# Reading a nanobody's interface with a MarR regulator, side chain by side chain

The target was a MarR family transcriptional regulator from Thomasclavelia.

Target sequence: MTDFINKISILIVRILIIGGKMANSLYYLLFKTAHTQRKKNIPFLKELNLAPGQPKVLRYLYEQKRECLQKDITKGCDIEPATVSIMLNKLESNGFIKRNYSEENKRNVYIQLTELGKITFLKWQAYLDEREDITLRDFSKEERKQFINYLERLYDALLKEE

Starting nanobody: QVQLQESGGGLVQPGGSLRLSCAASGFTFSGKYMNWVRQAPEKGLEWVSAISPNSEYIYYKDSVKGRFTVSRDNAKNTLYLQMNSLKPEDAAQYYCAKFDVRKPGGLDYRGQGTQVTVSS

Here is the predicted structure of the unmutated complex.
């Protein structure tokens, strides 16, 4: 009992001290910002019959402008193969994609975006762009541009780490 | 109050061209994705094209790619659709629209539309 109470007290002090530091530290600020954005977007994803992560696959398929193999999606979206398979099953069930066989190689299953999938992705993209204007309304054009540039440089730096 | 006013429709022969315009007011046009949609008799509403606020992203229904060009002039709050190589299946009432998930079909179109008729 005494050990348990001491552990809770130490955790509370760490949360209070780390909480203030977390609001300013890059790691926890990125985490809290992304988490908050995700939570605010969930209702609209549900309106579109989409789960988190699925718009990324729709975007990839739209940008390729052609049929894709599942391995192309796995690689292009940087998503685990098992997760991509689950996502594709759900997307097909909702009518956003379709699967086709090659007559010449029946092991190859090609993934194609449907017209419903295209307009659904466009609704999502429009929502994100319009929400961004609301969220960043107090940022100047120059500040928004520089913020994106900093995030791109951070992302590139993380990719170079081995 | 949101207002959308389409114009530029008319009668044209197959292979002909028309340029549609949509004058917008009552909202921040420059901050919104804009769409062209169309409706032929006894058919549902059909999405045709979309353009992002800064024209960076432009999308077309497959059957109109290469024939239609969407554009916008944010200084004039005007959306355009250049239609070339028109076919009989393109005949419809054309509307401009915003996205709105609260509306049936996810599109908010409020104008009277403009009629495009394609006949030999």
């Amino acid at each position: 009992m005494t050990d348990f109470i001491n552990k809770i007290s130490i955790l509370i002090v760490r949360i209070l001290i780390i909480g203030g530091k977390m609001a300013n530290s890059l790691y926890y600020l990125l985490f809290k910002t992304a988490h908050t954005q995700r939570k605010k977007n969930i209702p609209f994803l549900k309106e579109l019959n989409l789960a988190p992560g699925q718009p990324k696959v729709l975007r990839y398929l739209y940008e390729q402008k052609r049929e894709c193999l599942q391995k192309d999606i796995t690689k292009g979206c940087d998503i685990e193969p098992a997760t991509v398979s689950i996502m594709l099953n759900k997307l097909e069930s909702n009518g956003f994609i379709k699967r086709n066989y090659s007559e010449e190689n029946k092991r190859n299953v090609y993934i194609q975006l449907t017209e419903l999938g295209k307009i659904t992705f466009l609704k999502w993209q429009a929502y994100l762009d319009e929400r961004e204007d609301i969220t960043l309304r107090d940022f100047s054009k120059e500040e928004r541009k520089q913020f994106i540039n900093y995030l791109e440089r951070l992302y590139d730096a993380l990719l170079k780490e081995e | 109050q949101v207002q959308l006013q389409e114009s530029g429709g008319g009668l044209v022969q197959p292979g002909g061209s028309l340029r549609l315009s949509c004058a917008a007011s009552g909202f921040t046009f420059s901050g919104k994705y804009m769409n062209w949609v169309r409706q032929a008799p006894e058919k549902g509403l059909e999405w045709v094209s979309a353009i992002s606020p800064n024209s960076e992203y432009i999308y077309y229904k497959d059957s109109v790619k290469g024939r239609f060009t969407v554009s916008r002039d944010n200084a004039k709050n005007t959306l355009y659709l250049q239609m070339n190589s028109l076919k009989p299946e393109d005949a419809a009432q054309y509307y401009c629209a915003k996205f709105d998930v609260r509306k049936p079909g996810g599109l908010d179109y409020r104008g009277q539309g403009t009629q495009v008729t394609v006949s030999s």

Every structure and binding outcome here was computed, and none was measured in an experiment.

## Aromatic residues in the binding loops

Tyr59Arg, in the binder's CDR2 (residues are numbered sequentially along each chain), produced looser predicted binding than its parent, the starting design. Neither molecule could be placed reliably on the target, so there were no contacts to explain the difference.

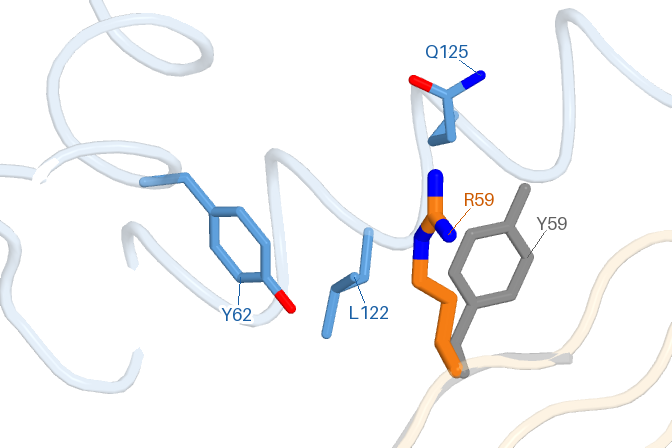
Tyr59Arg near target Tyr62, Leu122 and Gln125, with the parent laid onto the new pose, the old side chain gray, the new one orange and target residues blue. In every panel, a dashed line is a polar contact in that particular model; the text follows the consensus of the predictions, so the two can differ.

Versus the same parent, the CDR1 variant Tyr33Phe was predicted to be the weaker binder. It lacked only a hydroxyl, which hinted that this group mattered, although the binding geometry remained uncertain.

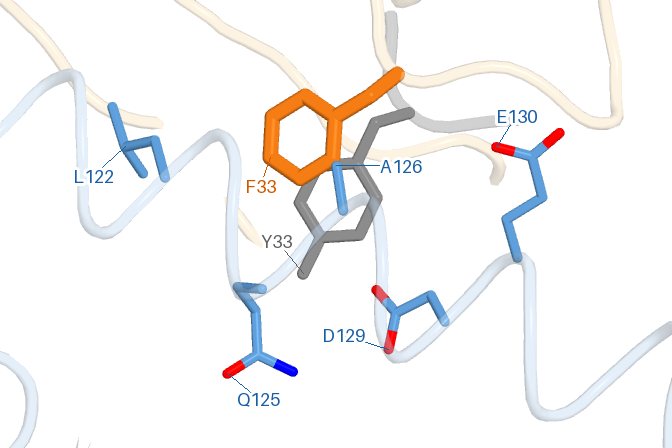
Tyr33Phe beside target Gln125, Ala126, Asp129 and Glu130.

With Tyr33Arg and the CDR3 replacement Phe99Met introduced together, modelled affinity fell. Both rings had given way to flexible chains, but with no trustworthy pose and two simultaneous changes, the cause could not be assigned. The starting design remained the parent.

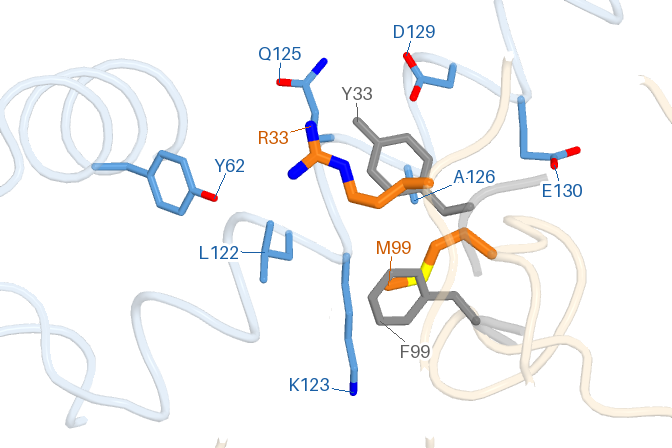
Tyr33Arg and Phe99Met among target residues including Leu122, Lys123, Ala126 and Asp129.

Per the model, binding moved upward after Pro104Leu in CDR3. The nanobody now settled into a definite pose, with Leu104 resting against target Glu47. Leucine frees the backbone from proline's ring and reaches farther, far enough to cover the carbon stem of a glutamate, and either effect could have helped. This variant became the parent.

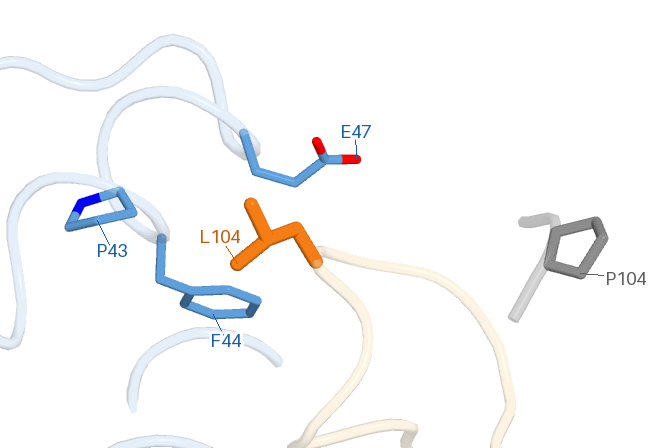
Pro104Leu near target Pro43, Phe44 and Glu47, with the parent laid onto the new pose.

## CDR2 and the target helices

The computed call for Tyr59Ser was roughly flat binding. The tyrosine had lain against target Lys118, Ile119 and Leu122, whereas serine hydrogen-bonded to target Tyr62. Elsewhere, the gains included a salt bridge from binder Asp62 to target Lys118, while binder Trp47 left target Lys123 and binder Ile58 lost its backbone hydrogen bond to target Tyr62. These changes may have cancelled out, and the parent was kept.

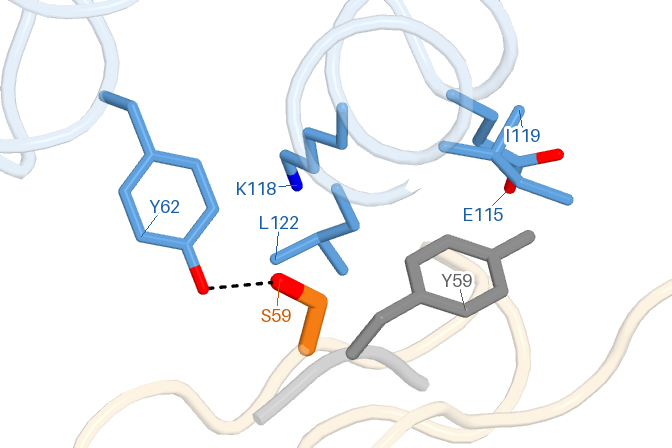
Tyr59Ser with target Tyr62, Glu115, Lys118, Ile119 and Leu122.

The variant pairing Tyr57Gly with Leu104Ile was one to drop, as it was predicted to bind worse. Binder Tyr57 had touched target Tyr62, Phe121, Leu122 and Gln125 and hydrogen-bonded to Glu63, but glycine held no lasting contact. Binder Ile104 met target Glu47 and Leu48, and the pose shifted. Losing the ring was a plausible cost, though its effect could not be separated from that of the isoleucine.

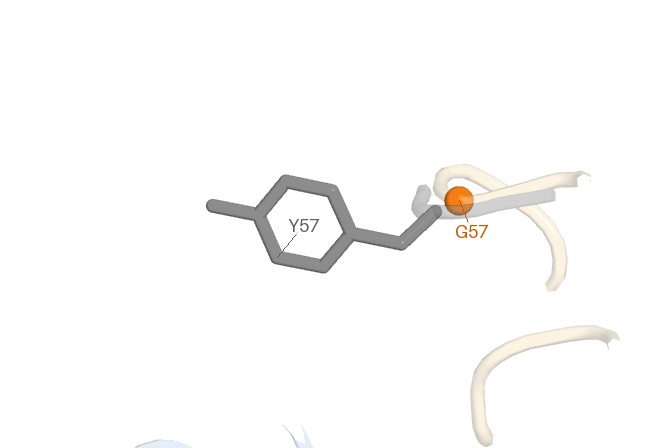
Tyr57Gly, with the parent laid onto the new pose and no target residue near enough to draw.

Pro53His in CDR2 produced tighter predicted binding than the parent. Proline had had no steady partner, while histidine leaned on target Asp129, a reasonable neighbor for a polar ring that can donate hydrogen bonds. Backbone hydrogen bonds also appeared between binder Tyr33 and target Glu130 and between binder Gly105 and target Lys123, along with a salt bridge from binder Asp62 to target Lys118. Although binder Val101 lost touch with target Glu130, the benefit may have extended well beyond the histidine. His53 joined Leu104 in the new parent.

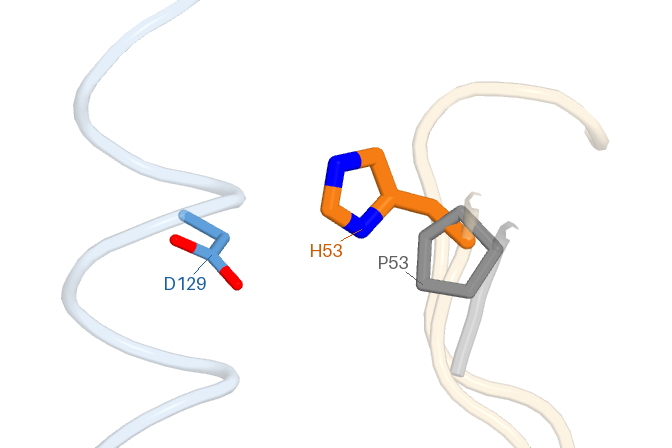
Pro53His next to target Asp129.

## CDR1 and CDR3 along the target surface

Versus this parent, Tyr33Phe was predicted to be a far weaker binder. The tyrosine had nestled against target Gln125, Ala126 and Asp129, making a hydrogen bond to Asp129 as well as the backbone bond to Glu130. With phenylalanine, no dependable pose remained. Since the ring was preserved, the likeliest loss was the hydroxyl's bond to the aspartate's carboxylate.

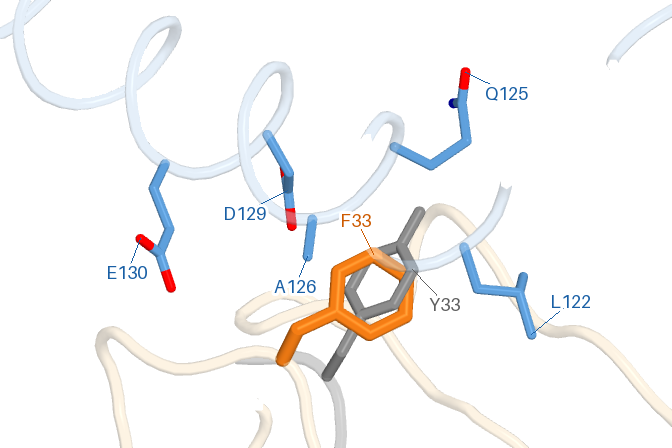
Tyr33Phe facing target Leu122, Gln125, Ala126, Asp129 and Glu130.

With Tyr33Gln and Tyr59His introduced, computed affinity fell steeply and the binder's placement became uncertain. In the parent, Tyr33 had held target Asp129, while Tyr59 had hydrogen-bonded to target Glu115 and covered Lys118, Ile119 and Leu122. Glutamine can donate a hydrogen bond but lacks tyrosine's reach and flat surface. Position 33 was therefore a suspect, though this pair could not establish it.

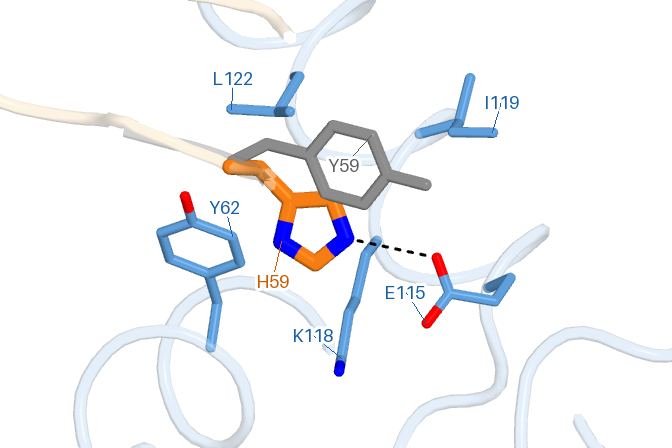
Tyr59His with target Tyr62, Glu115, Lys118, Ile119 and Leu122.

Per the model, binding moved downward after Gly105Tyr in CDR3. Glycine's backbone had hydrogen-bonded to target Lys123, whereas tyrosine only grazed Leu116, Ile119 and Lys123. The pose shifted, and binder Lys32 and Tyr33 lost their packing against target Glu130 and Gln125, respectively. The bulky ring probably displaced the loop, at a cost that new contacts elsewhere did not repay.

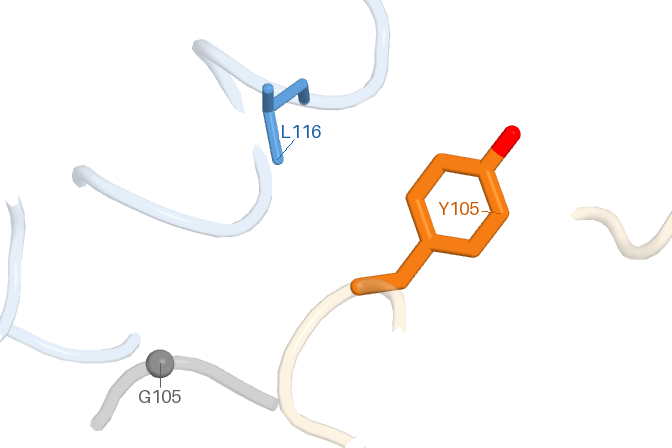
Gly105Tyr near target Leu116, with the parent laid onto the new pose.

For Val101Pro, also in CDR3, the call was that predicted binding went down. Valine had made no persistent contact, and proline merely brushed target Glu47 and Lys123. The pose moved again, separating binder Tyr57 from target Tyr62. Proline's rigid backbone may have reshaped the loop, which is one way a residue can matter without gripping the target.

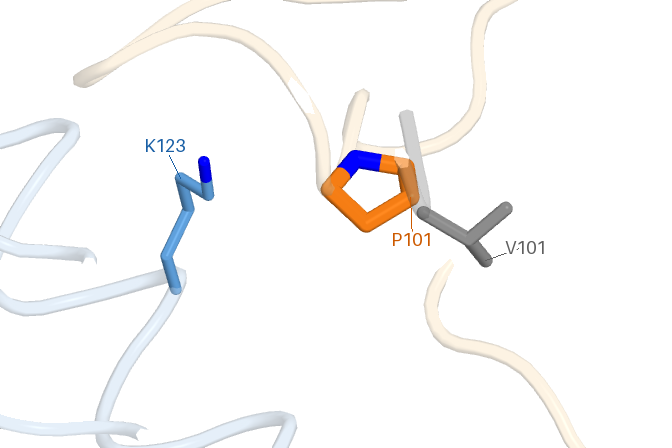
Val101Pro near target Lys123, with the parent laid onto the new pose.

Tyr33Ala was a variant to discard, with far worse modelled binding and no reliable pose. Alanine removed both the ring that had lain along the target helix and the hydroxyl available to target Asp129, consistent with Tyr33 acting as an anchor.

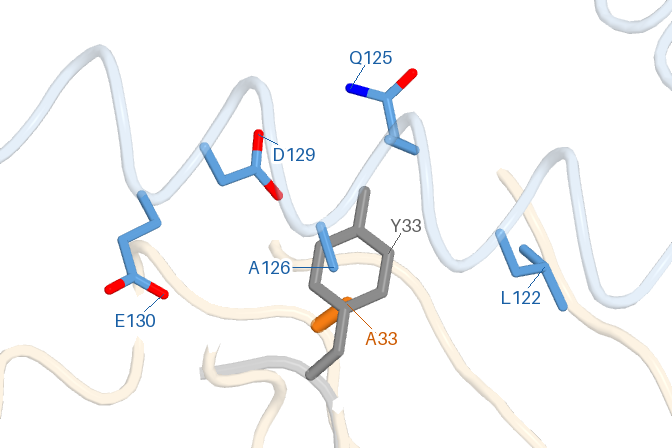
Tyr33Ala opposite target Gln125, Ala126, Asp129 and Glu130.

## Around target Ile119, Leu122 and Asp129

Tyr59Phe produced predicted binding about equivalent to the parent's. Phenylalanine kept the packing against target Lys118, Ile119 and Leu122 and gave up the hydrogen bond to Glu115. This hydroxyl seemed dispensable, unlike the one at binder position 33, so the same chemical change could carry very different costs. The parent retained Tyr59.

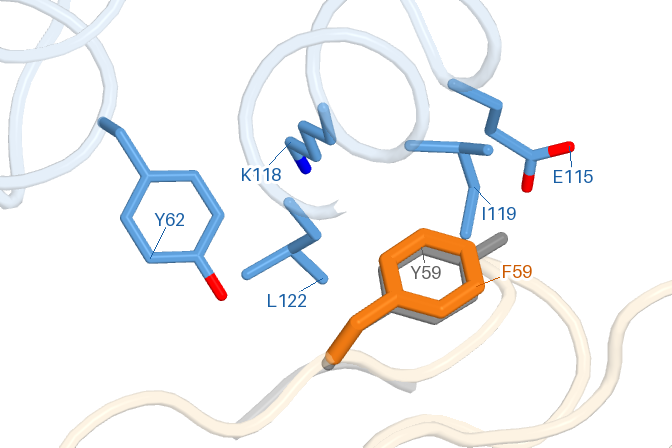
Tyr59Phe beside target Glu115, Lys118, Ile119 and Leu122.

Versus the parent, the variant combining Tyr57His in CDR2 with Leu107Phe in CDR3 was predicted to be the stronger binder. Tyr57 had hydrogen-bonded to target Arg59 and Glu63 and lain against a patch including Tyr62, Phe121 and Leu122, yet histidine only skimmed target Asp129. Leu107 had lacked a steady partner, while phenylalanine reached target Ile119, a good hydrophobic match.

The pose also shifted. Binder Trp47 moved from target Lys123 to Leu122, and binder His53 gained packing and a hydrogen bond with target Asp133. The new arrangement apparently outweighed the lost tyrosine contacts, but neither replacement could be credited alone. Both were carried into the parent.

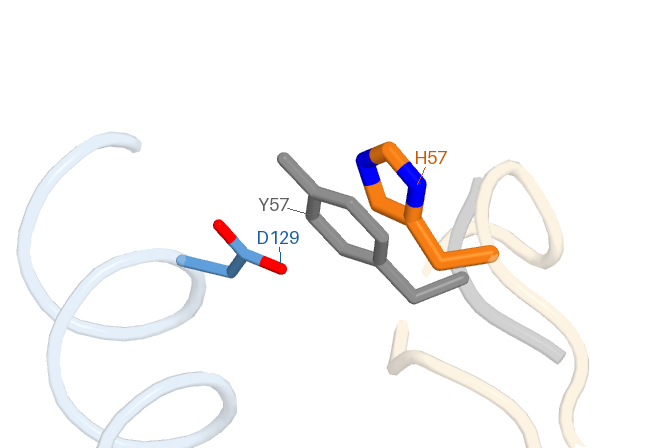
Tyr57His near target Asp129, with the earlier parent laid onto the new pose.

With Tyr33Thr and Phe99Ser introduced, expected affinity fell sharply, and the model no longer placed the binder with confidence. Tyr33 had engaged target Ala126, Asp129 and Glu130, and Phe99 had covered target Leu122, Lys123 and Ala126. Small polar side chains probably could not fill the space these rings occupied along the helix, although their separate shares were unknown.

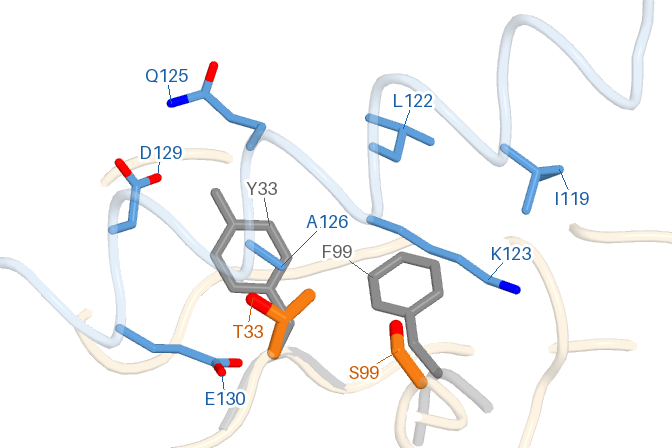
Tyr33Thr and Phe99Ser near target Leu122, Lys123, Ala126 and Asp129, with the variant laid onto the parent's pose.

Per the model, binding moved downward when Tyr59Arg was made in this parent. Tyrosine had contacted target Tyr62 and Leu122, and arginine kept only Tyr62. Because serine had been tolerated earlier, losing the ring was unlikely to be the whole story. A long, positively charged chain may have been a poor fit for this partly hydrophobic patch.

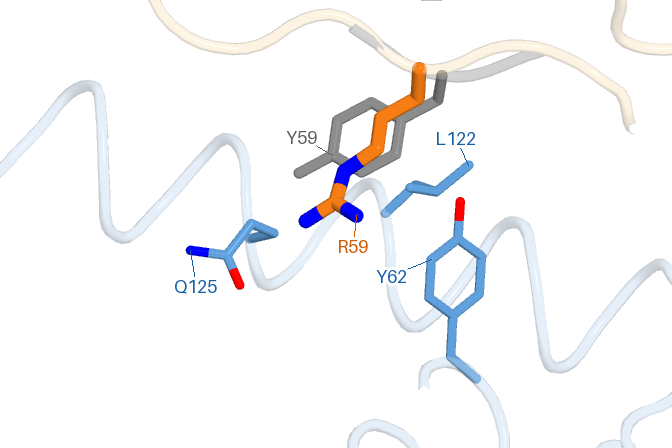
Tyr59Arg with target Tyr62, Leu122 and Gln125.

The call for Tyr33Ala together with Gly105Tyr was that computed binding went down. Ala33 kept the backbone bond to target Glu130 but lost Ala126 and Asp129. Tyr105 rested on target Leu116 and Ile119, which glycine had only brushed. Meanwhile, binder Lys32 lost its salt bridge to target Glu130, and binder Gly106 lost its backbone bond to target Lys123. A pose survived without Tyr33 this time, but the added packing apparently did not make up for the losses.

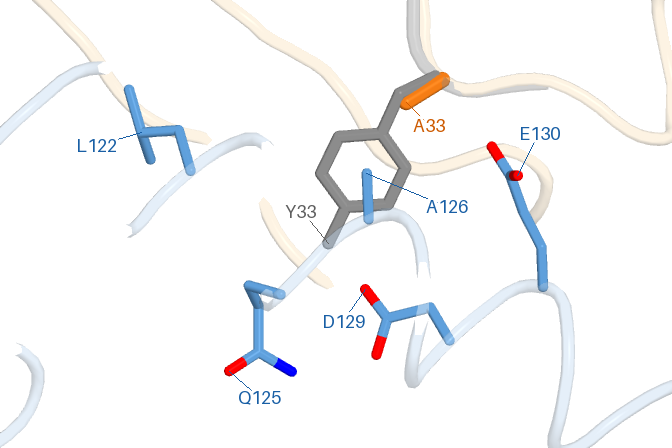
Tyr33Ala with target Leu122, Gln125, Ala126, Asp129 and Glu130.

## The interface as a whole

The best design carried Pro53His, Tyr57His, Pro104Leu and Leu107Phe. It was predicted to bind far better than the starting nanobody, and its interface was modelled with moderate confidence.

Final nanobody: QVQLQESGGGLVQPGGSLRLSCAASGFTFSGKYMNWVRQAPEKGLEWVSAISHNSEHIYYKDSVKGRFTVSRDNAKNTLYLQMNSLKPEDAAQYYCAKFDVRKLGGFDYRGQGTQVTVSS

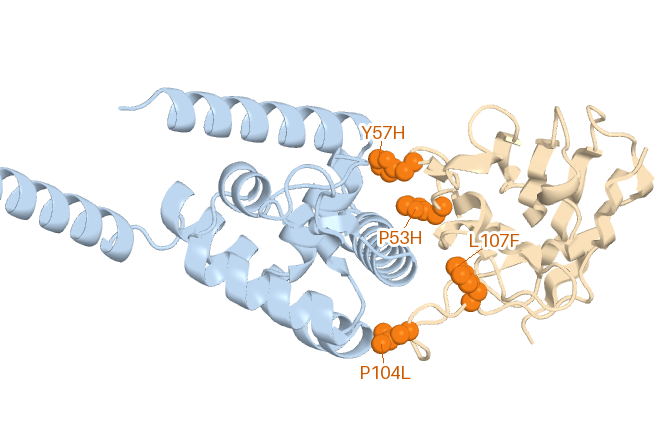
The final complex, with the target pale blue, the binder pale orange and side chains that differ from the start shown as orange spheres.

The predictions favored a binder that matched both the acidic and the hydrophobic stretches of one target helix. The acidic stretch called for hydrogen-bond donors and a complementary charge: binder Tyr33, with its hydroxyl, at target Asp129, binder His53 at target Asp129 and Asp133, and binder Lys32 at target Glu130.

Around target Ile119, Leu122 and Ala126, the favored surface was aromatic, built from binder Trp47, Tyr59, Phe99 and Phe107, the last tested only alongside His57. Position 59 was forgiving, accepting phenylalanine or serine in earlier parents. In CDR3, the predictions favored leucine at 104, against target Leu48 and Asn49, and a loop shape that let the backbones of binder Asp100, Lys103 and Gly106 hydrogen-bond to target Lys123.

The changes to avoid, by these predictions, were replacing binder Tyr33 or placing arginine at 59, proline at 101 or 104, or tyrosine at 105. Replacing Phe99 or reducing position 57 to glycine also fared poorly, though each was tried only in combination with another replacement.